Engineer: The target is a Pseudomonadota aldose 1-epimerase: MSNAALRLDVLPHLGGGIARFDWRGDHGALVPVFRRCEHPDTATDPNALACYPLLPYSNRIGNGRFELDGRRIVVPRNRRDEPLPIHGDGWLAPWQVDDATDTTLQLSLDRASGAPYAFRAIQSFALDDTTLSIALTIENTGRARLPFGLGLHPFLVRDDATELAAAAGGLWLSGADFLPVRHVSVPPAWQFGVAYPLPATLVNHAFTGWGGHATVSWPRRGLLLTIAADADSYVLYTPPGEPFFCFEPVDHPINAVNLPGGAAAHGMTLLAPGERLARRFAFTVERSDARIDAAAREGRRRRG

The starting design is a 70-residue minibinder: MKKRIYFESGIRLFKDPEDGKYYLKYIHTEFDEDGNEEKFVFPIGYRKEPLTDEEIEEAVAEYEEVFENE

This is the structural model for those sequences.
């Protein structure tokens, strides 16, 4: 898929995920916005992608189970290298191409025999001017009312000047098993209410009370990315020394099904059989002036 | 644990022999009125080279600040 400003490569057979999302610079040079999949023709692990869908839930489910209305619901492990079920099944499945143009793509997935989750999902991709729009839709085709959640897992380019702005009300600290242990106020070191450098430490936590708008700036590249989502949480993942980080817009925090008050209290949607959920995401690329970006940073200090 | 009255913190550095990386963990222990303790482990870094004392101090301060505000 491409237009005058953007190129998007999607792998329907590998989670319906994105292999490439590039900006067309002046003179037609392609500049990666997401980390590119290096070997798209031979890739078999969705973690090599530039982005994948998160459905019918995001991240890990503690103990591989939860309770709903006095029923115990068991969610099986979905990867050999993960001790817990993670990200649902959408990222691991092949998707059917329903329709494609130069600037639009629709994928569908039918998981009629899945347990506990049976569902039908749609991914819709559109390029318009400098914006990539993604819509996720899911229908509960199972027999039981279950909590559903939607999100995206983009891998963003990182350099030593990359900054994030993504205001949050708080976060769930994740322990050694990457499950939430405590909800806390946002500390000064992770104060993304204004454009702020990415942590040098490993951060892998769900931020809550997000307004659904974020920016990523790359002053060395002269680029700005605006992320808009109808979601009020994000997971920030900053693996040290890697040329990427993950900013995952999600409608629920990690392990929401097991948090105090239950899944619906934490942003998941309880869908009866036949009910549907949809979420929209937009990624807008702009050129930025390095002098303007430098002035915006002047009033801020790294805390130590 | 009902009510925390104080906490202790520390850093542990471990070189994994299988991948050769240095793993840094922040250890946070809380104590309640009855003398019960609860220990939390936060993985906060890994890299090919050992961290400097300054990098360790910065990482410790970052996480201690989280708990000082709570």
């Amino acid at each position: 898929m491409s237009n005058a400003a953007l190129r998007l490569d999607v792998l329907p057979h590998l989670g319906g995920g994105i292999a490439r999302f590039d900006w067309r610079g002046d003179h037609g040079a392609l500049v990666p916005v997401f980390r590119r999949c290096e070997h798209p023709d031979t890739a078999t692990d969705p973690n090599a992608l530039a982005c994948y869908p998160l459905l019918p839930y995001s991240n890990r489910i503690g103990n591989g189970r939860f309770e709903l209305d006095g029923r115990r619901i068991v969610v099986p492990r979905n990867r050999r290298d993960e001790p817990l079920p993670i990200h649902g099944d959408g990222w691991l499945a092949p998707w059917q191409v329903d329709d494609a143009t130069d600037t639009t793509l629709q994928l569908s997935l039918d998981r009629a025999s899945g347990a506990p989750y049976a569902f039908r999902a749609i991914q819709s991709f559109a390029l318009d001017d400098t914006t990539l729009s993604i819509a996720l839709t899911i229908e509960n085709t199972g027999r039981a009312r279950l909590p559903f959640g939607l999100g995206l897992h983009p891998f963003l380019v990182r350099d030593d000047a990359t900054e994030l702005a993504a205001a949050a009300g708080g976060l769930w600290l994740s322990g050694a098993d990457f499950l939430p242990v405590r909800h806390v106020s946002v500390p000064p070191a992770w104060q993304f209410g204004v454009a702020y450098p990415l942590p040098a430490t490993l951060v892998n936590h769900a931020f809550t009370g997000w307004g659904g708008h974020a920016t990523v700036s790359w002053p060395r590249r002269g680029l700005l990315l605006t992320i808009a989502a109808d979601a009020d949480s994000y997971v920030l993942y900053t693996p040290p020394g890697e040329p990427f980080f993950c900013f995952e817009p999600v409608d629920h925090p990690i392990n929401a099904v097991n948090l105090p008050g239950g899944a619906a209290a934490h942003g998941m949607t309880l869908l009866a059989p036949g009910e549907r959920l949809a979420r929209r995401f937009a990624f807008t690329v702009e050129r930025s002036d390095a002098r303007i970006d430098a002035a915006a940073r002047e009033g801020r200090r790294r805390r130590g | 644990m009902k009510k925390r009255i104080y906490f202790e913190s520390g850093i542990r550095l471990f070189k994994d022999p299988e991948d050769g990386k240095y793993y840094l963990k922040y250890i946070h222990t809380e104590f309640d009125e009855d003398g019960n303790e609860e220990k939390f482990v936060f993985p906060i870094g890994y890299r090919k080279e050992p961290l400097t004392d300054e990098e360790i101090e910065e990482a410790v301060a970052e996480y201690e600040e989280v708990f000082e505000n709570e």

Where do they meet?

Analyst: The binder's third strand lies along target residues Leu173 to Ala176 and passes Val181, Leu202 and Pro240. Its helix covers the target's Pro187 to Trp190, and its second strand reaches the target's Arg182. Every structure and binding outcome here is computed rather than measured.

Engineer: Can glutamine in place of the binder's Tyr46 be regarded as beneficial for engaging the target?

Analyst: No, it is predicted to be highly detrimental. Tyr46, in the third strand, rests against the target's Pro240, and the variant has no reliable bound arrangement. Aromatic rings stack well on proline, and a flexible amide probably cannot replace that flat surface. The starting design remains the current lead.

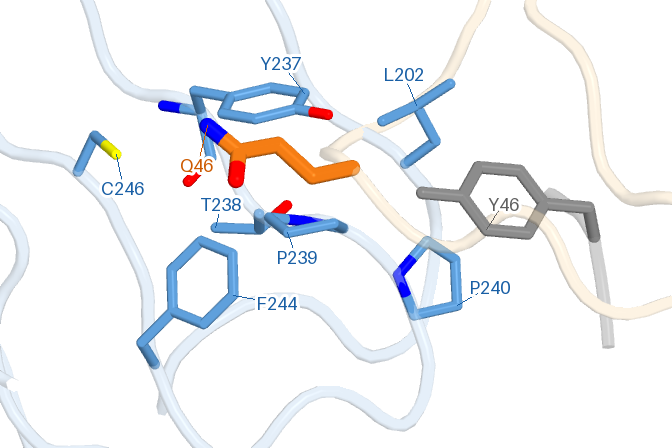
Glutamine in place of Tyr46, overlaid on the earlier pose near target Pro239 and Pro240, with the old side chain gray, the new one orange and target residues blue. Each close-up shows one of several predicted models, with close polar atoms joined by dashes; the text follows the consensus of the predictions, so the two can differ.

Engineer: Isoleucine in place of Val66: keep or toss, binding-wise?

Analyst: Keep; predicted binding improves. From the helix, valine touches the target's Leu173, Pro187 and Trp190. Isoleucine retains those and reaches Val184 too, so its extra carbon seems to fill this hydrophobic patch better. The binder's Glu62 loses a hydrogen bond to target Trp190, but the variant still becomes the current lead.

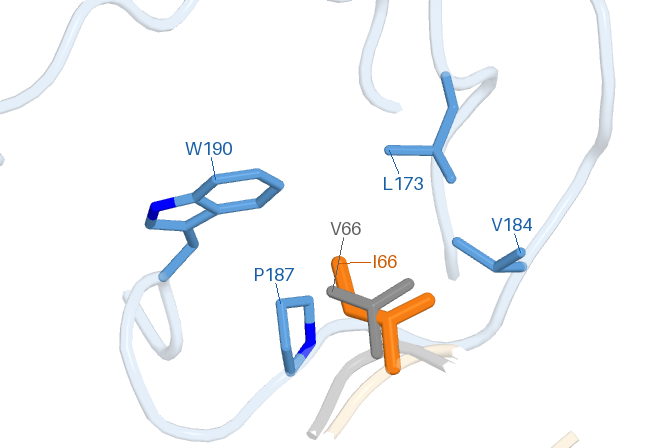
Isoleucine in place of Val66, with target Leu173, Val184, Pro187 and Trp190.

Engineer: Could you check whether glutamate in place of Val41, together with glutamine in place of Pro43, gives the target a stronger partner?

Analyst: Yes, a stronger partner in the predictions, so both swaps carry forward. These third-strand positions both give up packing against the target's Ala176, although residue 41 keeps its backbone hydrogen bond there. Gln43 touches target Phe178 and Leu202, as proline did. Elsewhere, the binder's Tyr46 gains a hydrogen bond to target Tyr237, and its Ala59 meets target Thr201. Removing proline may make the strand more regular, but neither swap can be credited alone.

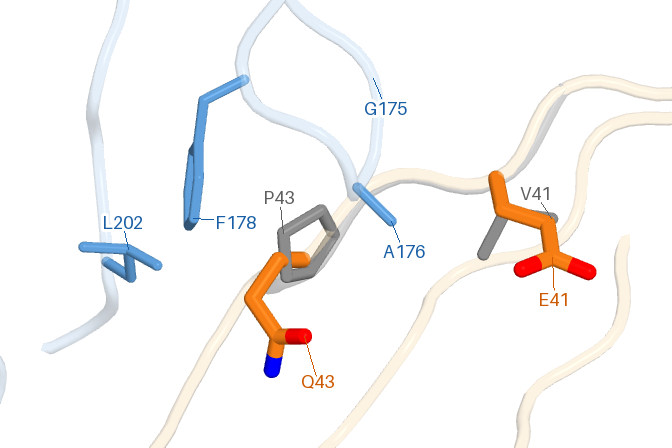
Glutamate in place of Val41 and glutamine in place of Pro43, with target Ala176, Phe178 and Leu202.

Engineer: Help me understand how isoleucine in place of Gln43, plus leucine in place of Glu62, affects recognition.

Analyst: Predicted recognition improves, making this the current lead. Residue 43 trades the target's Phe178 and Leu202 for Ala176. On the helix, Glu62 touched only target Ala189, whereas leucine also covers Pro187 and Trp190. The two contacts just gained elsewhere disappear, as does the backbone hydrogen bond from binder Ile44 to target Leu202. Leucine plausibly suits that nonpolar loop better than a charge, and isoleucine favors strands, but their contributions are not separated.

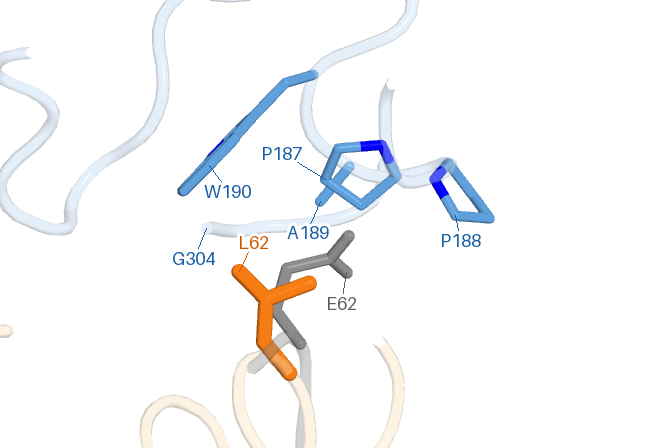
Leucine in place of Glu62, with target Pro187, Ala189 and Trp190.

Engineer: Compare the current lead with a variant carrying leucine in place of Phe42 and lysine in place of Ile44. Which binds more tightly?

Analyst: The current lead, by a wide predicted margin. Phe42 spreads across the target's Leu173, Ser174, Gly175 and Val181, while Ile44 only grazes target Thr201 and Leu202. With both replaced, the model cannot place the binder with confidence. Losing the ring, adding a charge to this strand, or both could be responsible.

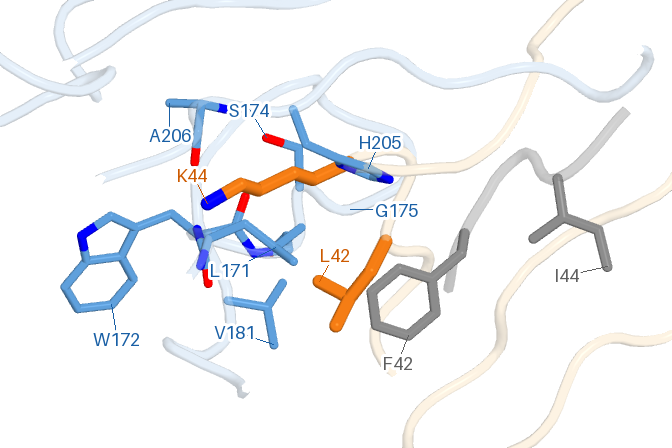
Leucine in place of Phe42 and lysine in place of Ile44, overlaid on the earlier pose near target Leu173, Gly175 and Val181.

Engineer: Is binding gained or reduced with leucine in place of Glu41?

Analyst: Reduced, according to the predictions, so glutamate stays. Leucine preserves the backbone hydrogen bond to the target's Ala176 and adds packing against it. Binder Ile44 also recovers its backbone bond to target Leu202, and binder Phe67 meets target Arg182. These added contacts do not explain the decline.

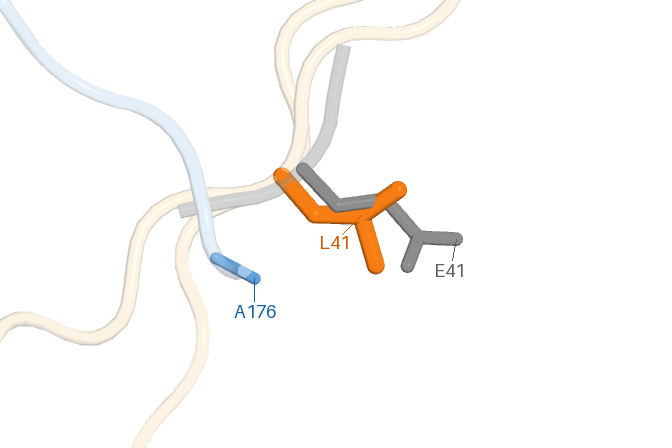
Leucine in place of Glu41, beside target Ala176.

Engineer: Would proline in place of Tyr63 count as beneficial?

Analyst: No, the predicted harm is large, and tyrosine stays. Tyr63 packs against the target's Leu173 and Trp190 and hydrogen-bonds to its His205. The variant finds no dependable docking position. Proline lacks both the aromatic ring and the hydroxyl, and it cannot donate the backbone hydrogen bond a helix needs, so it may damage the fold as well.

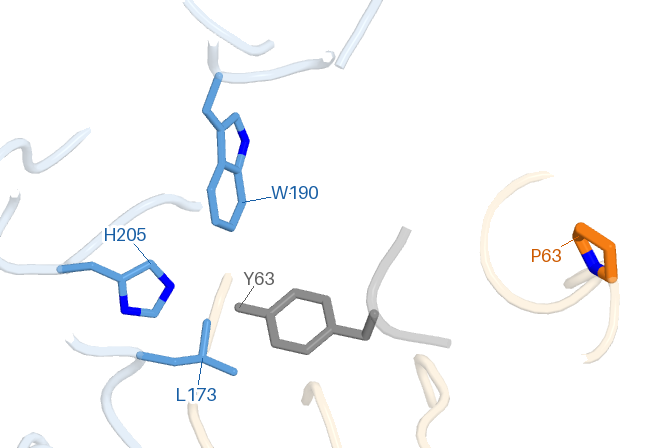
Proline in place of Tyr63, overlaid on the earlier pose beside target Leu173, Trp190 and His205.

Engineer: Valine in place of Ile66: keep or toss?

Analyst: Toss; modelled binding worsens. Valine still touches the target's Val184 and Pro187 but loses Leu173 and Trp190. Isoleucine has now outperformed valine in two different backgrounds, which supports the idea that its extra reach helps span the patch.

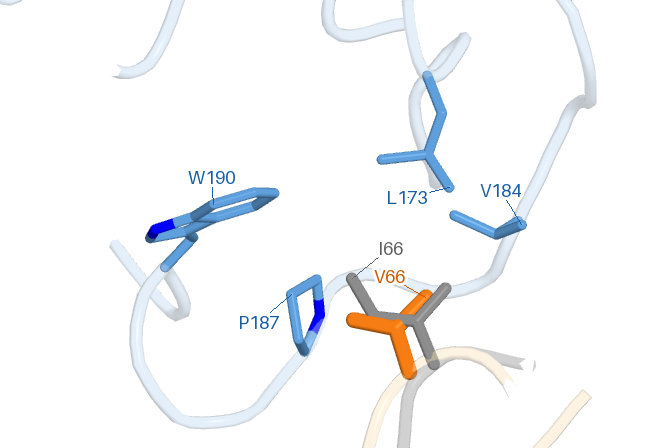
Valine in place of Ile66, with target Leu173, Val184, Pro187 and Trp190.

Engineer: Does tyrosine in place of Phe40 give the target a stronger partner?

Analyst: No, a roughly equivalent one in the predictions. Either ring at this third-strand position lies against the target's Val181. The hydroxyl adds no contact and appears to be simply tolerated. The current lead keeps phenylalanine.

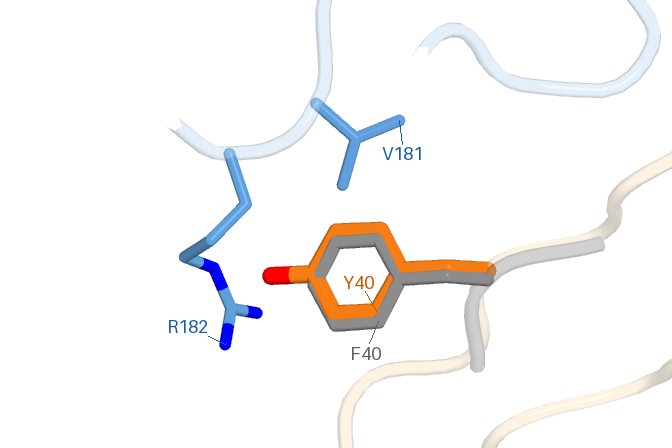
Tyrosine in place of Phe40, near target Val181 and Arg182.

Engineer: I wonder what arginine in place of Glu30 does to recognition.

Analyst: Predicted recognition suffers badly. Glu30, in the second strand, forms a salt bridge with the target's Arg182. The swap puts two positive charges close together instead, and that switch from attraction to repulsion is the likely cause. Binder Phe42 also loses target Val181, and the return of binder Ile44's backbone bond to target Leu202 does not compensate. Glutamate stays.

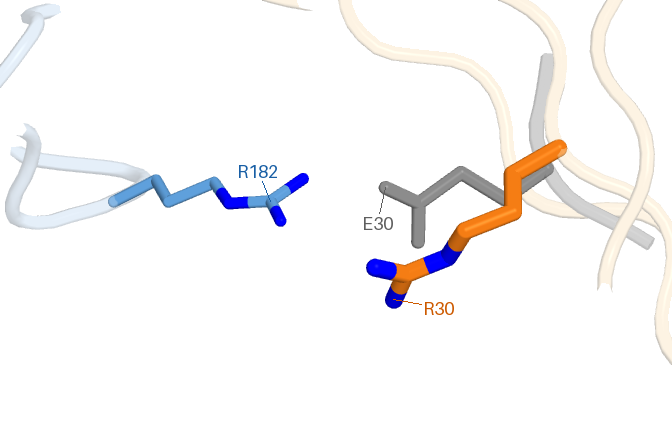
Arginine in place of Glu30, beside target Arg182.

Engineer: Which binds more tightly, the current lead or a variant with tyrosine in place of Phe42?

Analyst: The current lead is expected to. Tyrosine touches the same target residues, Leu173 through Gly175 and Val181. Elsewhere, the binder's Glu70 loses its salt bridge with target Arg182 and shifts toward target Val184. Binder Tyr46 gains a hydrogen bond to target Tyr237, and binder Phe67 meets Arg182. The hydroxyl may fit poorly here and nudge the binder, though the mixed changes leave the cause uncertain.

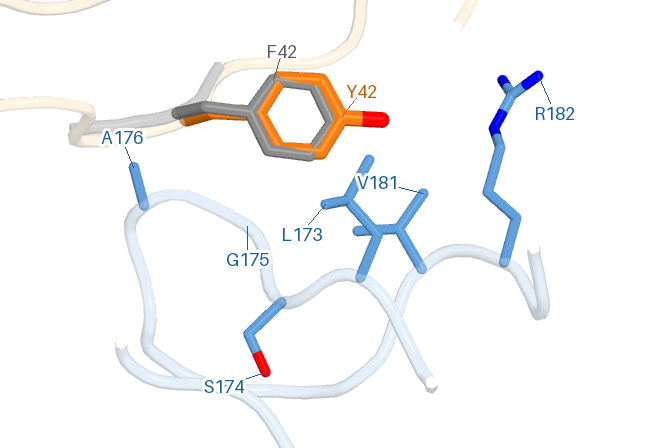
Tyrosine in place of Phe42, with target Leu173, Ser174, Gly175 and Val181.

Engineer: With aspartate in place of Glu58, is binding gained or reduced?

Analyst: Neither; predicted binding is essentially unchanged. This helix position makes no lasting contact with the target in either form, and the swap preserves its charge. The current lead keeps glutamate.

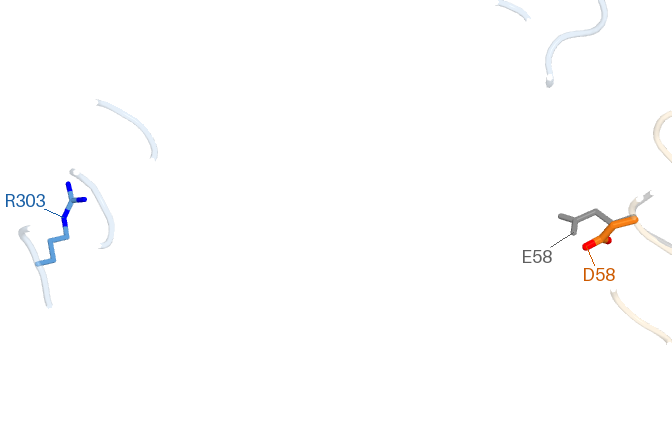
Aspartate in place of Glu58, with target Arg303.

Engineer: Can valine in place of Phe42 be considered beneficial?

Analyst: No, it is predicted to be detrimental. Valine loses the target's Leu173 and Val181 and only brushes Ser174, Gly175, Ala176 and His205. Contacts gained elsewhere, including binder Ile44's backbone bond to target Leu202, do not make up for it. Valine seems too small for this surface, and since tyrosine also falls short, the preference appears to be for a large, wholly nonpolar ring. Phenylalanine stays.

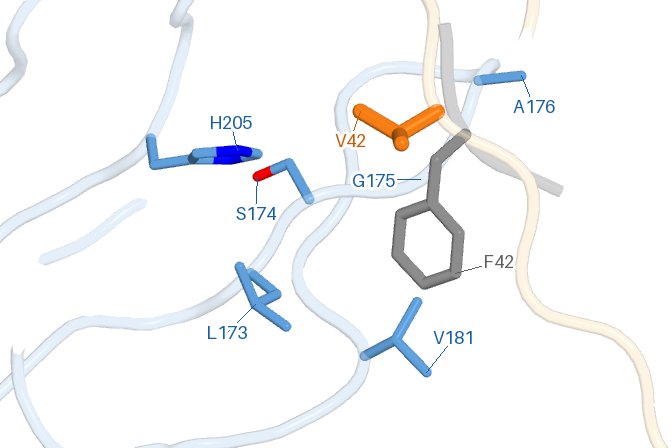
Valine in place of Phe42, with target Leu173 to Ala176, Val181 and His205.

Engineer: And asparagine in place of Gly45, keep or toss?

Analyst: Keep; computed binding improves. Glycine, in the third strand, makes only glancing contact with the target's Leu202. Asparagine supplies a side chain that rests on target Thr201, and the binder's Lys21 gains a salt bridge with target Glu242. Replacing flexible glycine may also steady the strand. This becomes the current lead.

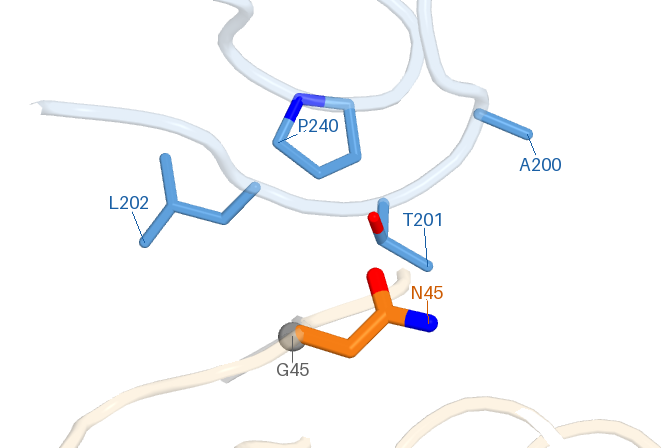
Asparagine in place of Gly45, with target Ala200, Thr201, Leu202 and Pro240.

Engineer: Which design is best overall?

Analyst: That one, which is predicted to bind far better than the start, with a confidently modelled interface. It carries Glu41, Ile43, Asn45, Leu62 and Ile66.

Its sequence is: MKKRIYFESGIRLFKDPEDGKYYLKYIHTEFDEDGNEEKFEFIINYRKEPLTDEEIEEAVALYEEIFENE

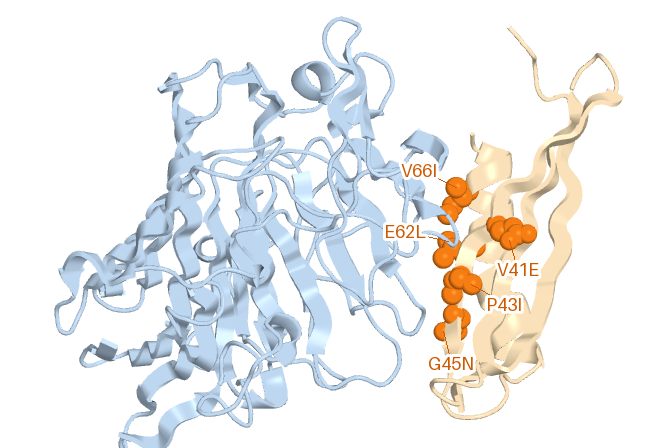
The whole final complex, with the target pale blue, the binder pale orange and side chains that differ from the start as orange spheres.

Engineer: So what does this target want from a binder?

Analyst: The predictions favor a strand whose backbone hydrogen-bonds to the target's Ala176 and Leu202. Along it, they favor phenylalanine at binder position 42 over target Leu173 to Gly175, tyrosine at 46 against target Pro240, and asparagine over glycine at 45. Position 40 accepts phenylalanine or tyrosine, and 41 does better with glutamate than leucine.

On the helix, they favor isoleucine at 66 and tyrosine at 63, covering the target's Leu173 and Trp190. Leucine at 62 and isoleucine at 43 are supported only as a pair. The target's Arg182 calls for a negative partner at binder position 30.

The changes to avoid are a positive charge at 30, proline at 63, glutamine at 46, shrinking 42 or 66, and adding a hydroxyl at 42. Extra contacts alone do not guarantee better predicted binding.